User: What surface of the target, a DUF424 domain-containing protein, does this 94-residue minibinder cover?

Target: MKFLFWAKIHEIKDDLVVAICDEELLGKKIKIKENFEIEISEEFYGGKLIDEKNAIELIKKATIANLFGNKIVEIAIRENLIEKENVIEFKGIKHAQIIEL

Starting binder: KERITLHPSSAEDLPAFAENLVSQFGEVGADDEDLETLRRLGKKFVEILETPDPETKPEKLEALKEEIEKASSRVRRILYTVFGPFGFSLTDSQ

The predicted pose of the binder on its target:
């Protein structure tokens, strides 16, 4: 069974910002400490559901890619789009950002 | 063009994260105005997240959003990307 991903494109003049998260994460909140939580927000990630092939293509096209989730981050590592040393975790959930300059 | 991966020190160390962001963009030649804006707004964001007074936090976050909207489009998109999971969701979820 193929995995699906939420992907949203935020276009600005010279930048194509792509926000992608694992399908099951949209809208989830991760409590870091008592009065600080992270939300995998629909506003930033909630665009279209896409398959792995389209997600890889979007990451390659992006000038800024924001990836949230163990599945999408592992795909990006496999495809040599990011290095595993530059992945951070929030309560066991992986996050990575790629910026083209 | 160069692609870089951001490498913040940790999620729980947001002040260091904001300074690391400025440092990483400085190393790749971002202009001084963008760097100063990133530093200033990143510090404001961290201060708001660490604010103990729940009555003023929503107002401060709205004011920060307005400052971000006035930044250059590149700075604005970078800040939305970096702080999307941290900042704007906290405003909506509180």
């Amino acid at each position: 069974m193929k995995f699906l991903f939420w992907a949203k494109i935020h276009e600005i003049k010279d930048d194509l910002v792509v926000a992608i998260c694992d399908e099951e994460l949209l809208g989830k909140k991760i409590k870091i400490k008592e009065n600080f939580e992270i939300e995998i927000s629909e506003e930033f990630y909630g665009g279209k559901l896409i398959d792995e092939k389209n997600a890889i293509e979007l990451i390659k096209k992006a000038t800024i890619a924001n990836l949230f989730g163990n599945k999408i981050v592992e795909i990006a590592i496999r495809e040599n789009l990011i290095e595993k040393e530059n992945v951070i975790e929030f309560k066991g959930i992986k996050h990575a950002q790629i910026i083209e300059l | 063009k160069e692609r870089i991966t951001l490498h913040p020190s940790s999620a729980e160390d947001l002040p260091a994260f904001a300074e690391n962001l400025v440092s990483q963009f400085g190393e790749v030649g971002a202009d001084d105005e963008d760097l100063e804006t990133l530093r200033r707004l990143g510090k404001k964001f961290v201060e708001i997240l660490e604010t103990p007074d729940p009555e003023t936090k929503p107002e401060k976050l709205e004011a920060l959003k307005e400052e971000i909207e006035k930044a250059s489009s590149r700075v604005r998109r970078i800040l939305y990307t970096v702080f999307g999971p941290f900042g704007f969701s906290l405003t909506d979820s509180q």

Reply: The site spans several strands and their neighboring loops and helices, mixing hydrophobic and charged side chains. All structures and binding effects here are computed, not measured. Each round mutates the best binder so far, called the reference. Initially that is the starting design, which has no reliably predicted placement on the target.

User: Round 1 makes L14D in helix 1 and E50R in helix 2, neither with known contacts. I claim the variant binds better. Do the predictions agree?

Reply: They disagree; it's about equal. The changed charges leave the binder without a dependable pose, and the reference stays.

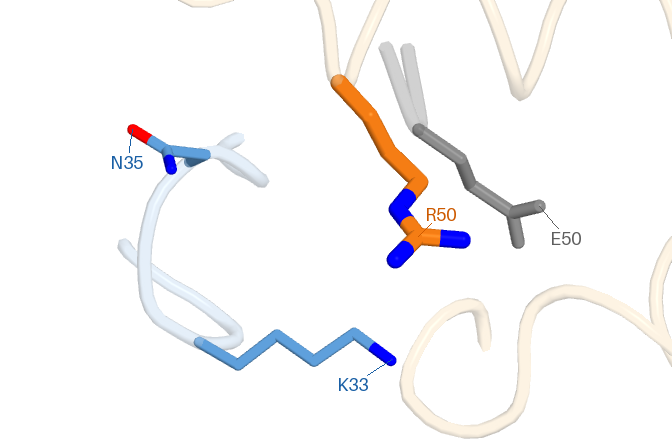
E50R near target K33 and N35, with the old side chain gray, the new one orange and target residues blue. Each close-up shows one of several predicted models, with close polar atoms joined by dashes; some don't hold up in repeat predictions, and the text doesn't count them.

User: Round 2 changes two loop residues with no established partners, P8M and D92K. By your best estimate, does that strengthen, weaken or preserve binding?

Reply: Preserves it, by this estimate. There is still no defined interface to interpret, and neither mutation is kept.

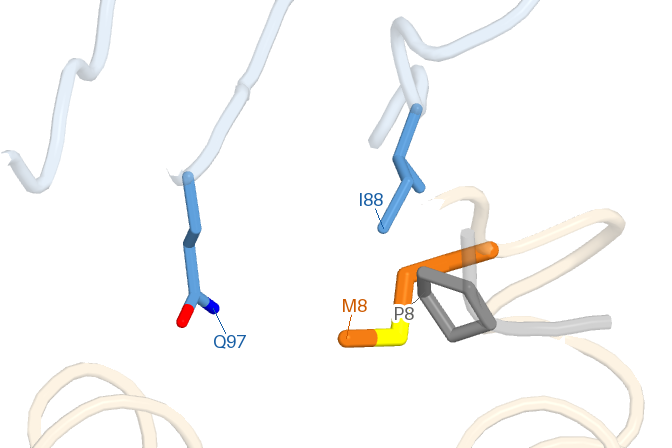
P8M with target I88 and Q97.

User: Round 3 combines E50Y with Y80F and T81W in helix 4, again without prior contacts. Is predicted binding up, down or flat?

Reply: Up, and this becomes the reference. A credible pose appears, with binder Y50 against target F36 and binder W81 against target I64, while binder F80 finds no lasting partner. Aromatic rings covering hydrophobic surface probably anchor it, though the three mutations share the credit.

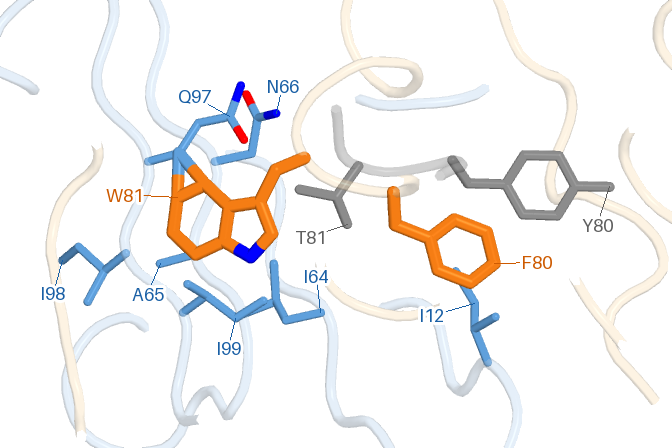
T81W and Y80F with target I12, I64, N66 and Q97 to I99.

User: Round 4 is R3F and R77Y. On strand 1, binder R3 hydrogen-bonds to the backbone of target I59 and A62 and touches I98. On helix 4, binder R77 salt-bridges target D15 and bonds to E100's backbone. Is the variant predicted to bind more strongly?

Reply: No, much more weakly, and the pose becomes uncertain. Neither ring reproduces arginine's charge and multiple hydrogen-bond donors, the likely cause. Both arginines stay.

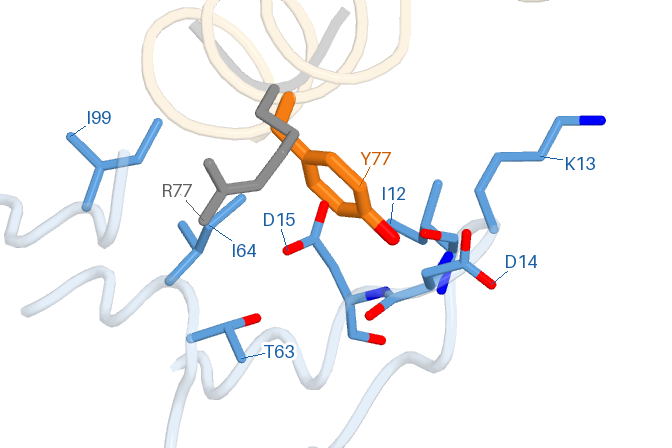
R77Y, laid onto the earlier design's pose, with target D15, T63, I64 and I99.

User: Round 5 brings L6N and L90S, both in loops. Binder L6 lies against target Q97, pairing backbones with it, and binder L90 touches target F44. Evaluate the prediction: better, worse or equivalent?

Reply: A far worse binder, with no reliable placement, so it is dropped. Polar side chains plausibly sacrifice hydrophobic packing at either position or both.

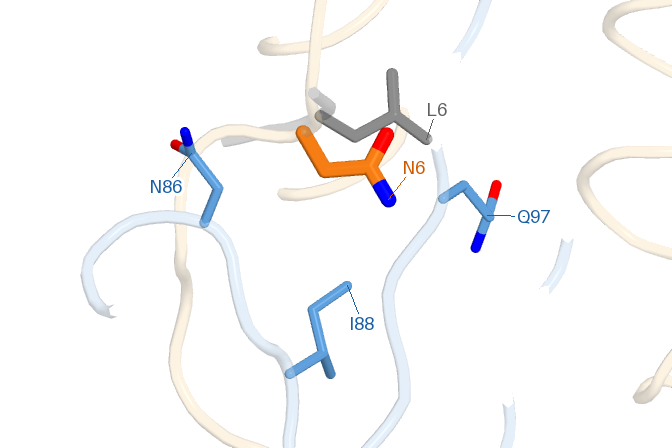
L6N with target N86, I88 and Q97.

User: Round 6 makes L49I and Y50N, helix 2 neighbors that both rest on target F36. My claim is better predicted binding. Agree?

Reply: Disagree; it is predicted to bind worse, loses its defined pose and is discarded. I suspect asparagine, which cannot cover a phenyl ring as tyrosine does, but this pair alone cannot establish that.

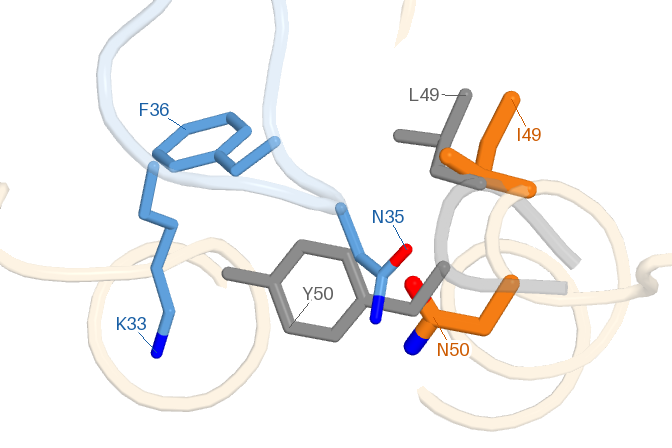
Y50N and L49I with target K33, N35 and F36.

User: Round 7 tries L49V, beside target F36, and R74I, where the helix 4 arginine only grazes target L101. What is your estimate for binding?

Reply: Preserved, by this estimate, so the reference stands. Binder V49 still meets target F36, I74 settles against target L101, and A11 reaches target I88. A smaller hydrophobe seems adequate at 49, and the added contacts bring no net gain.

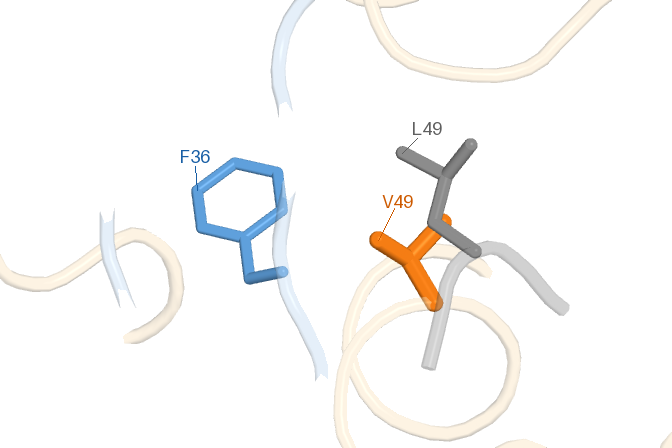
L49V with target F36.

User: Round 8 has K1L, L14E and Y50W. Binder K1, at the chain's start, touches target E100 and L101; binder L14 and Y50 contact target F36. Predicted binding: up, down or flat?

Reply: Sharply down, with no trustworthy pose, and nothing is kept. Glutamate may suit the hydrophobic patch poorly, tryptophan may be too bulky, or the lysine may be missed; these cannot be separated.

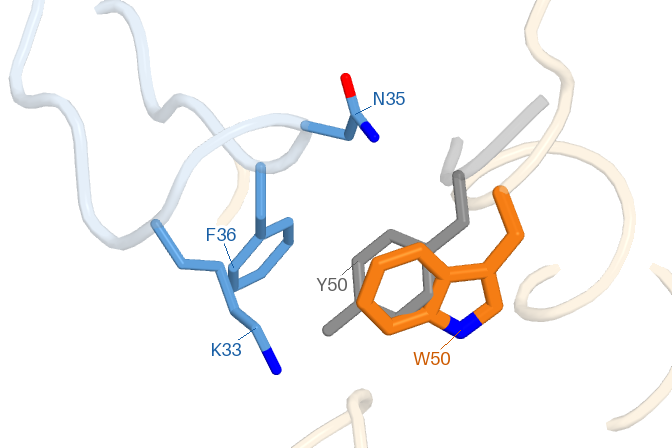
Y50W with target K33, N35 and F36.

User: Round 9 makes E12D, L14F and F86K. Binder loop residue E12 has no stable contact, L14 meets target F36, and F86, in helix 4, meets target I38. Is this a stronger binder in the model?

Reply: No, far weaker, and it is set aside with its placement unresolved. Charged lysine against a hydrophobic isoleucine is a likely cost, though phenylalanine at 14 could also crowd the interface.

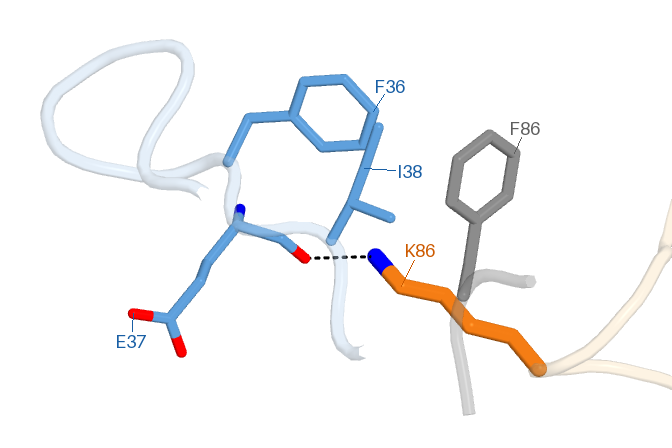
F86K with target F36, E37 and I38.

User: Round 10 pairs K1R, next to target E100 and L101, with L49S, next to target F36. How does it evaluate: better, worse or equivalent?

Reply: A worse binder by prediction, lacking a clear pose, and not kept. Arginine preserves the charge, so suspicion falls on serine, which lacks the hydrophobic surface of leucine or valine.

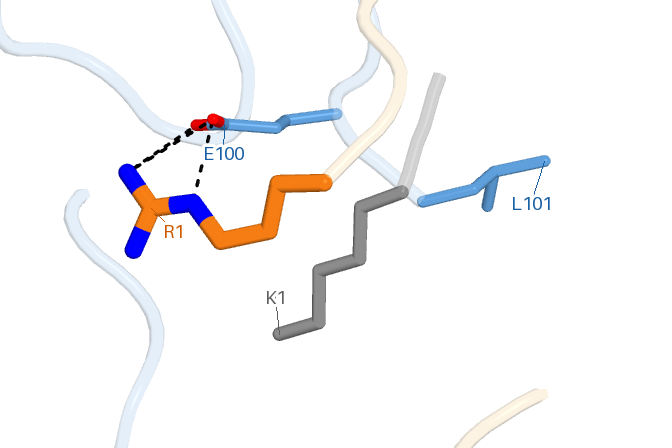
K1R with target E100 and L101.

User: Round 11 is E2R and R74D. Binder E2, on strand 1, pairs backbones with target L101, which binder R74 only brushes. I claim an improvement. Do the predictions agree?

Reply: They agree, it binds better and becomes the reference. Binder R2 keeps the pairing, D74 contacts target L101, and R3 gains a salt bridge to target E100. This comes despite binder T5 losing its bond to target N86 and binder R76 nearing the like-charged target K13. Replacing a negative charge with a positive one near target E100 may help.

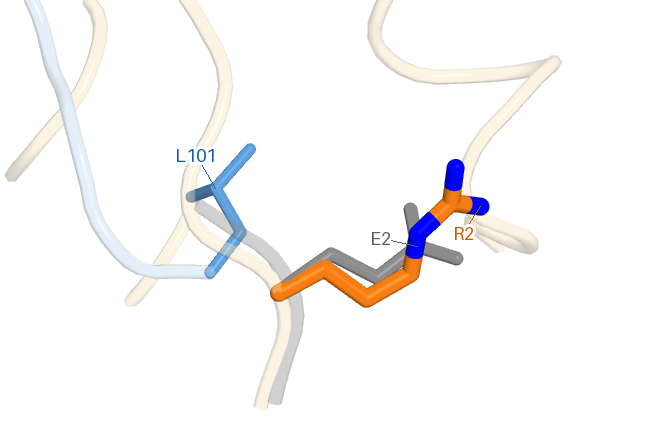
E2R with target L101.

User: Round 12 makes Y50Q and R77K. Binder Y50 lies on target K33 and F36; binder R77 holds target D15 and E100's backbone. Would you estimate binding strengthens, weakens or holds?

Reply: Weakens greatly, by this estimate, so both are rejected. Binder Q50 has no persistent contact. Binder K77 keeps the salt bridge but not the backbone bond, and R3 releases target I59 and A62. Despite some gains elsewhere, the tyrosine ring and arginine's branched tip seem hard to replace.

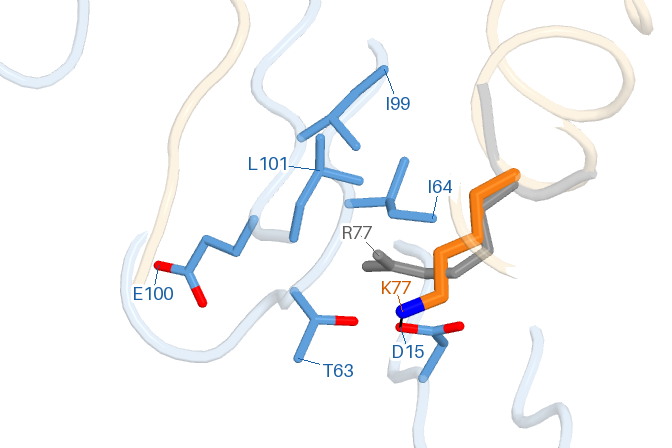
R77K with target D15, T63, I64 and I99 to L101.

User: Round 13 is T5Q and T91N. Binder T5, on strand 1, touches target I82 and N86 and hydrogen-bonds to E83. Binder loop residue T91 bonds to target E43. Up, down or flat in the prediction?

Reply: Flat, leaving the reference unchanged. Binder Q5 bonds to target N86 and E83's backbone, but N91 scarcely reaches target E43, and F17 leaves target I88. Gains and losses may cancel.

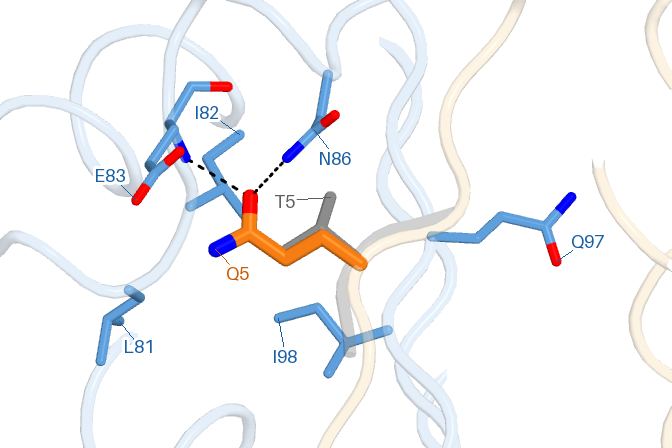
T5Q with target L81 to E83, N86, Q97 and I98.

User: Round 14 tries E12F, where the glutamate skims target K33, and L49I, against target F36. Is stronger binding expected?

Reply: No, it should bind about as well, and is not adopted. Binder F12 nestles among target F36, I88 and F90, without evident benefit. Binder I49 retains its contact, which points further toward Y50N as the problem in round 6.

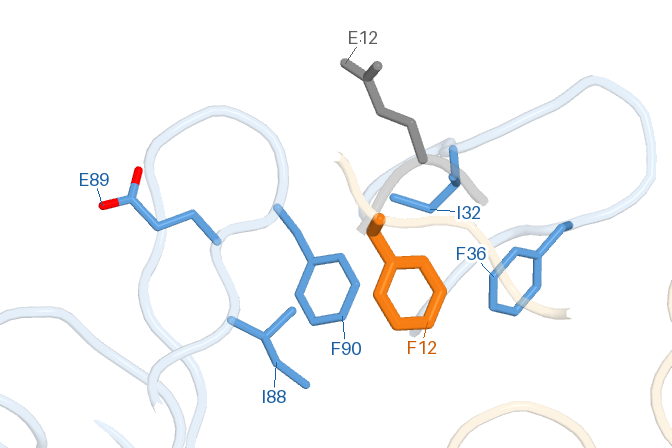
E12F with target I32, F36 and I88 to F90.

User: Round 15 makes I4Y and F25M. Binder I4, on strand 1, pairs backbones with target I99 and touches I99 and L101. Binder F25, in helix 1, grazes target L101. Your evaluation?

Reply: A worse binder, as modelled, so the reference remains. Binder Y4 keeps the pairing, and both new residues touch target L101, but the packing on target I99 and binder R3's salt bridge disappear. Tyrosine may fit this strand less snugly than isoleucine.

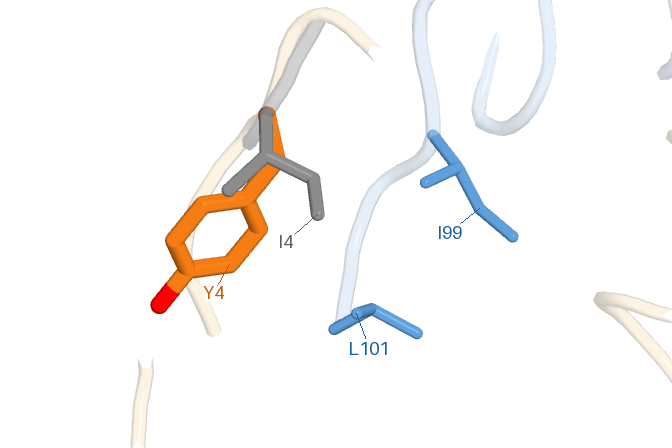
I4Y with target I99 and L101.

User: Round 16 combines T5Q with H7K. Binder T5 contacts target I82, E83 and N86, while loop residue H7 is just within reach of target N86. I claim this binds better. Agree?

Reply: Agree, it is predicted to bind better and is the new reference. Binder Q5 bonds to target N86 and the backbone of L81 and E83; binder K7 remains peripheral. Glutamine's longer reach probably helps, but T5Q gave no gain alongside T91N, so the accompanying mutation seems to matter.

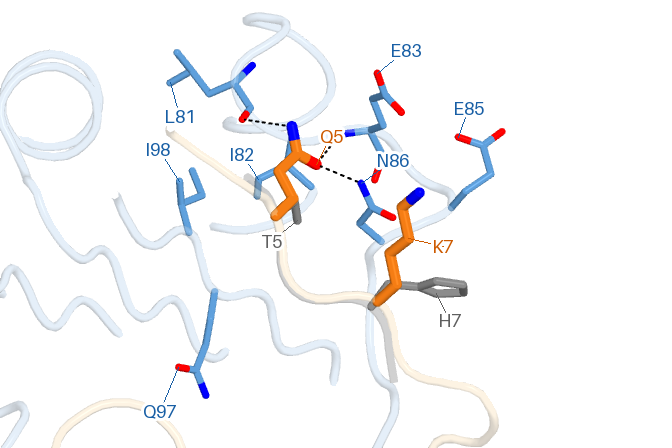
T5Q and H7K with target L81 to E83, E85 and N86.

User: Round 17 is E12D and F80W. Binder E12 faintly touches target E89 and K91, and binder F80 has no regular partner. What is your best estimate for binding?

Reply: Strengthens, by this estimate, and both carry forward. The contacts don't explain it: binder D12 only skims target I32 and K33, W80 still has no steady partner, and T91 loses its bonds to target E43.

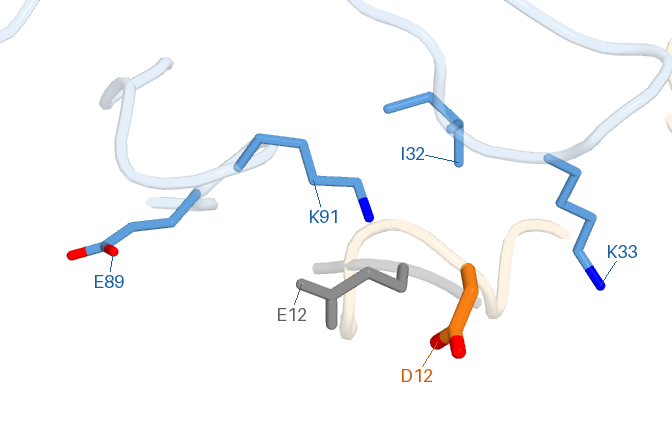
E12D with target I32, K33, E89 and K91.

User: Round 18 makes L6V and E69L. Binder L6 packs and pairs backbones with target Q97; binder E69, in helix 3, makes no consistent contact. Is computed binding up, down or flat?

Reply: Up, giving a new reference. Binder V6 keeps both interactions, and L69 stays off the interface. Binder P8 gains target V87 and V82 bonds to target Q97, while a few contacts lapse, including binder Q5's to target L81. Valine favors extended backbones and may steady the pairing, though E69L could contribute indirectly.

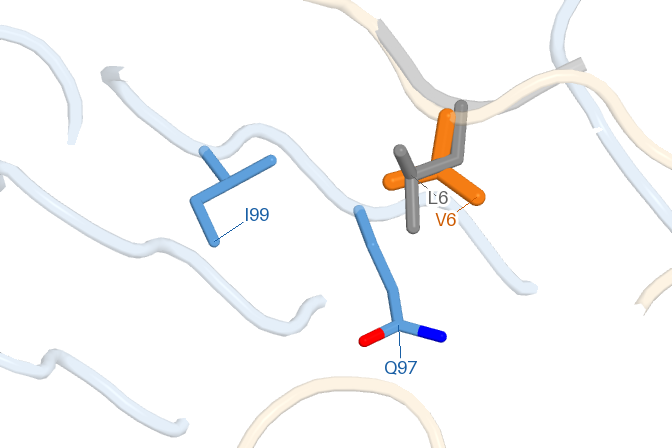
L6V with target Q97 and I99.

User: Round 19 has K1N, W81T and L90P. Binder K1 touches target L101, W81 sits among target H10, I12, V17, F44 and I64, and L90 now has no firm contact. Is the variant predicted to be stronger?

Reply: No, it's a much weaker binder and is dropped. Binder N1 bonds to target E100, T81 bonds to target N66 and touches I64 and I99, and P90 meets target H10, I12 and F44. These apparently cannot replace tryptophan's broad packing, though the other two mutations may also cost something.

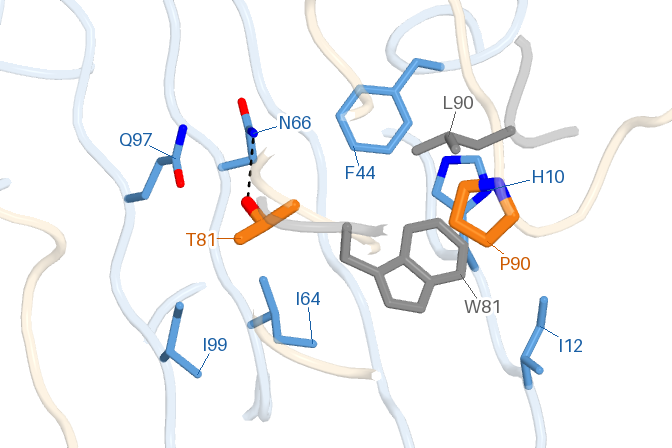
W81T and L90P with target H10, I12, F44, I64, N66 and I99.

User: Which design is best overall?

Reply: The round 18 design, predicted to bind far better than the start, with a confidently modelled interface. It carries E2R, T5Q, L6V, H7K, E12D, E50Y, E69L, R74D, Y80W and T81W.

Final binder: KRRIQVKPSSADDLPAFAENLVSQFGEVGADDEDLETLRRLGKKFVEILYTPDPETKPEKLEALKEEILKASSDVRRILWWVFGPFGFSLTDSQ

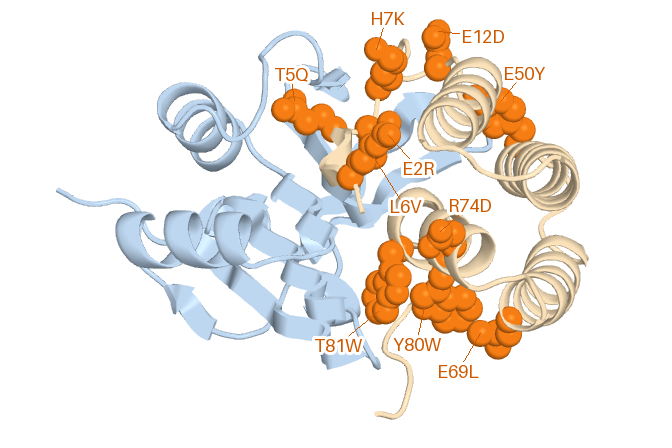
The final complex, with the target pale blue, the binder pale orange and side chains that differ from the start as orange spheres.

User: What does this target want from a binder?

Reply: The predictions favor backbone pairing with target Q97, I99 and L101, through binder positions 6, 4 and 2, with branched aliphatic side chains at 4 and 6. Glutamine at 5 suits target E83 and N86.

They also favor two hydrophobic anchors. Binder W81 fills the patch formed by target H10, I12, V17, F44 and I64. Binder L14, Y50, F86 and an aliphatic residue at 49 surround target F36. Arginines at binder positions 3 and 77 supply salt bridges to target E100 and D15, plus hydrogen bonds to the target's backbone.

Since mutations came in groups, individual blame is inferred. Still, the predictions argue against replacing those arginines, shrinking binder W81, putting tyrosine at 4 or asparagine at 6, and surrounding target F36 with small polar or charged side chains. Extra bulk or extra contacts alone do not reliably improve predicted binding.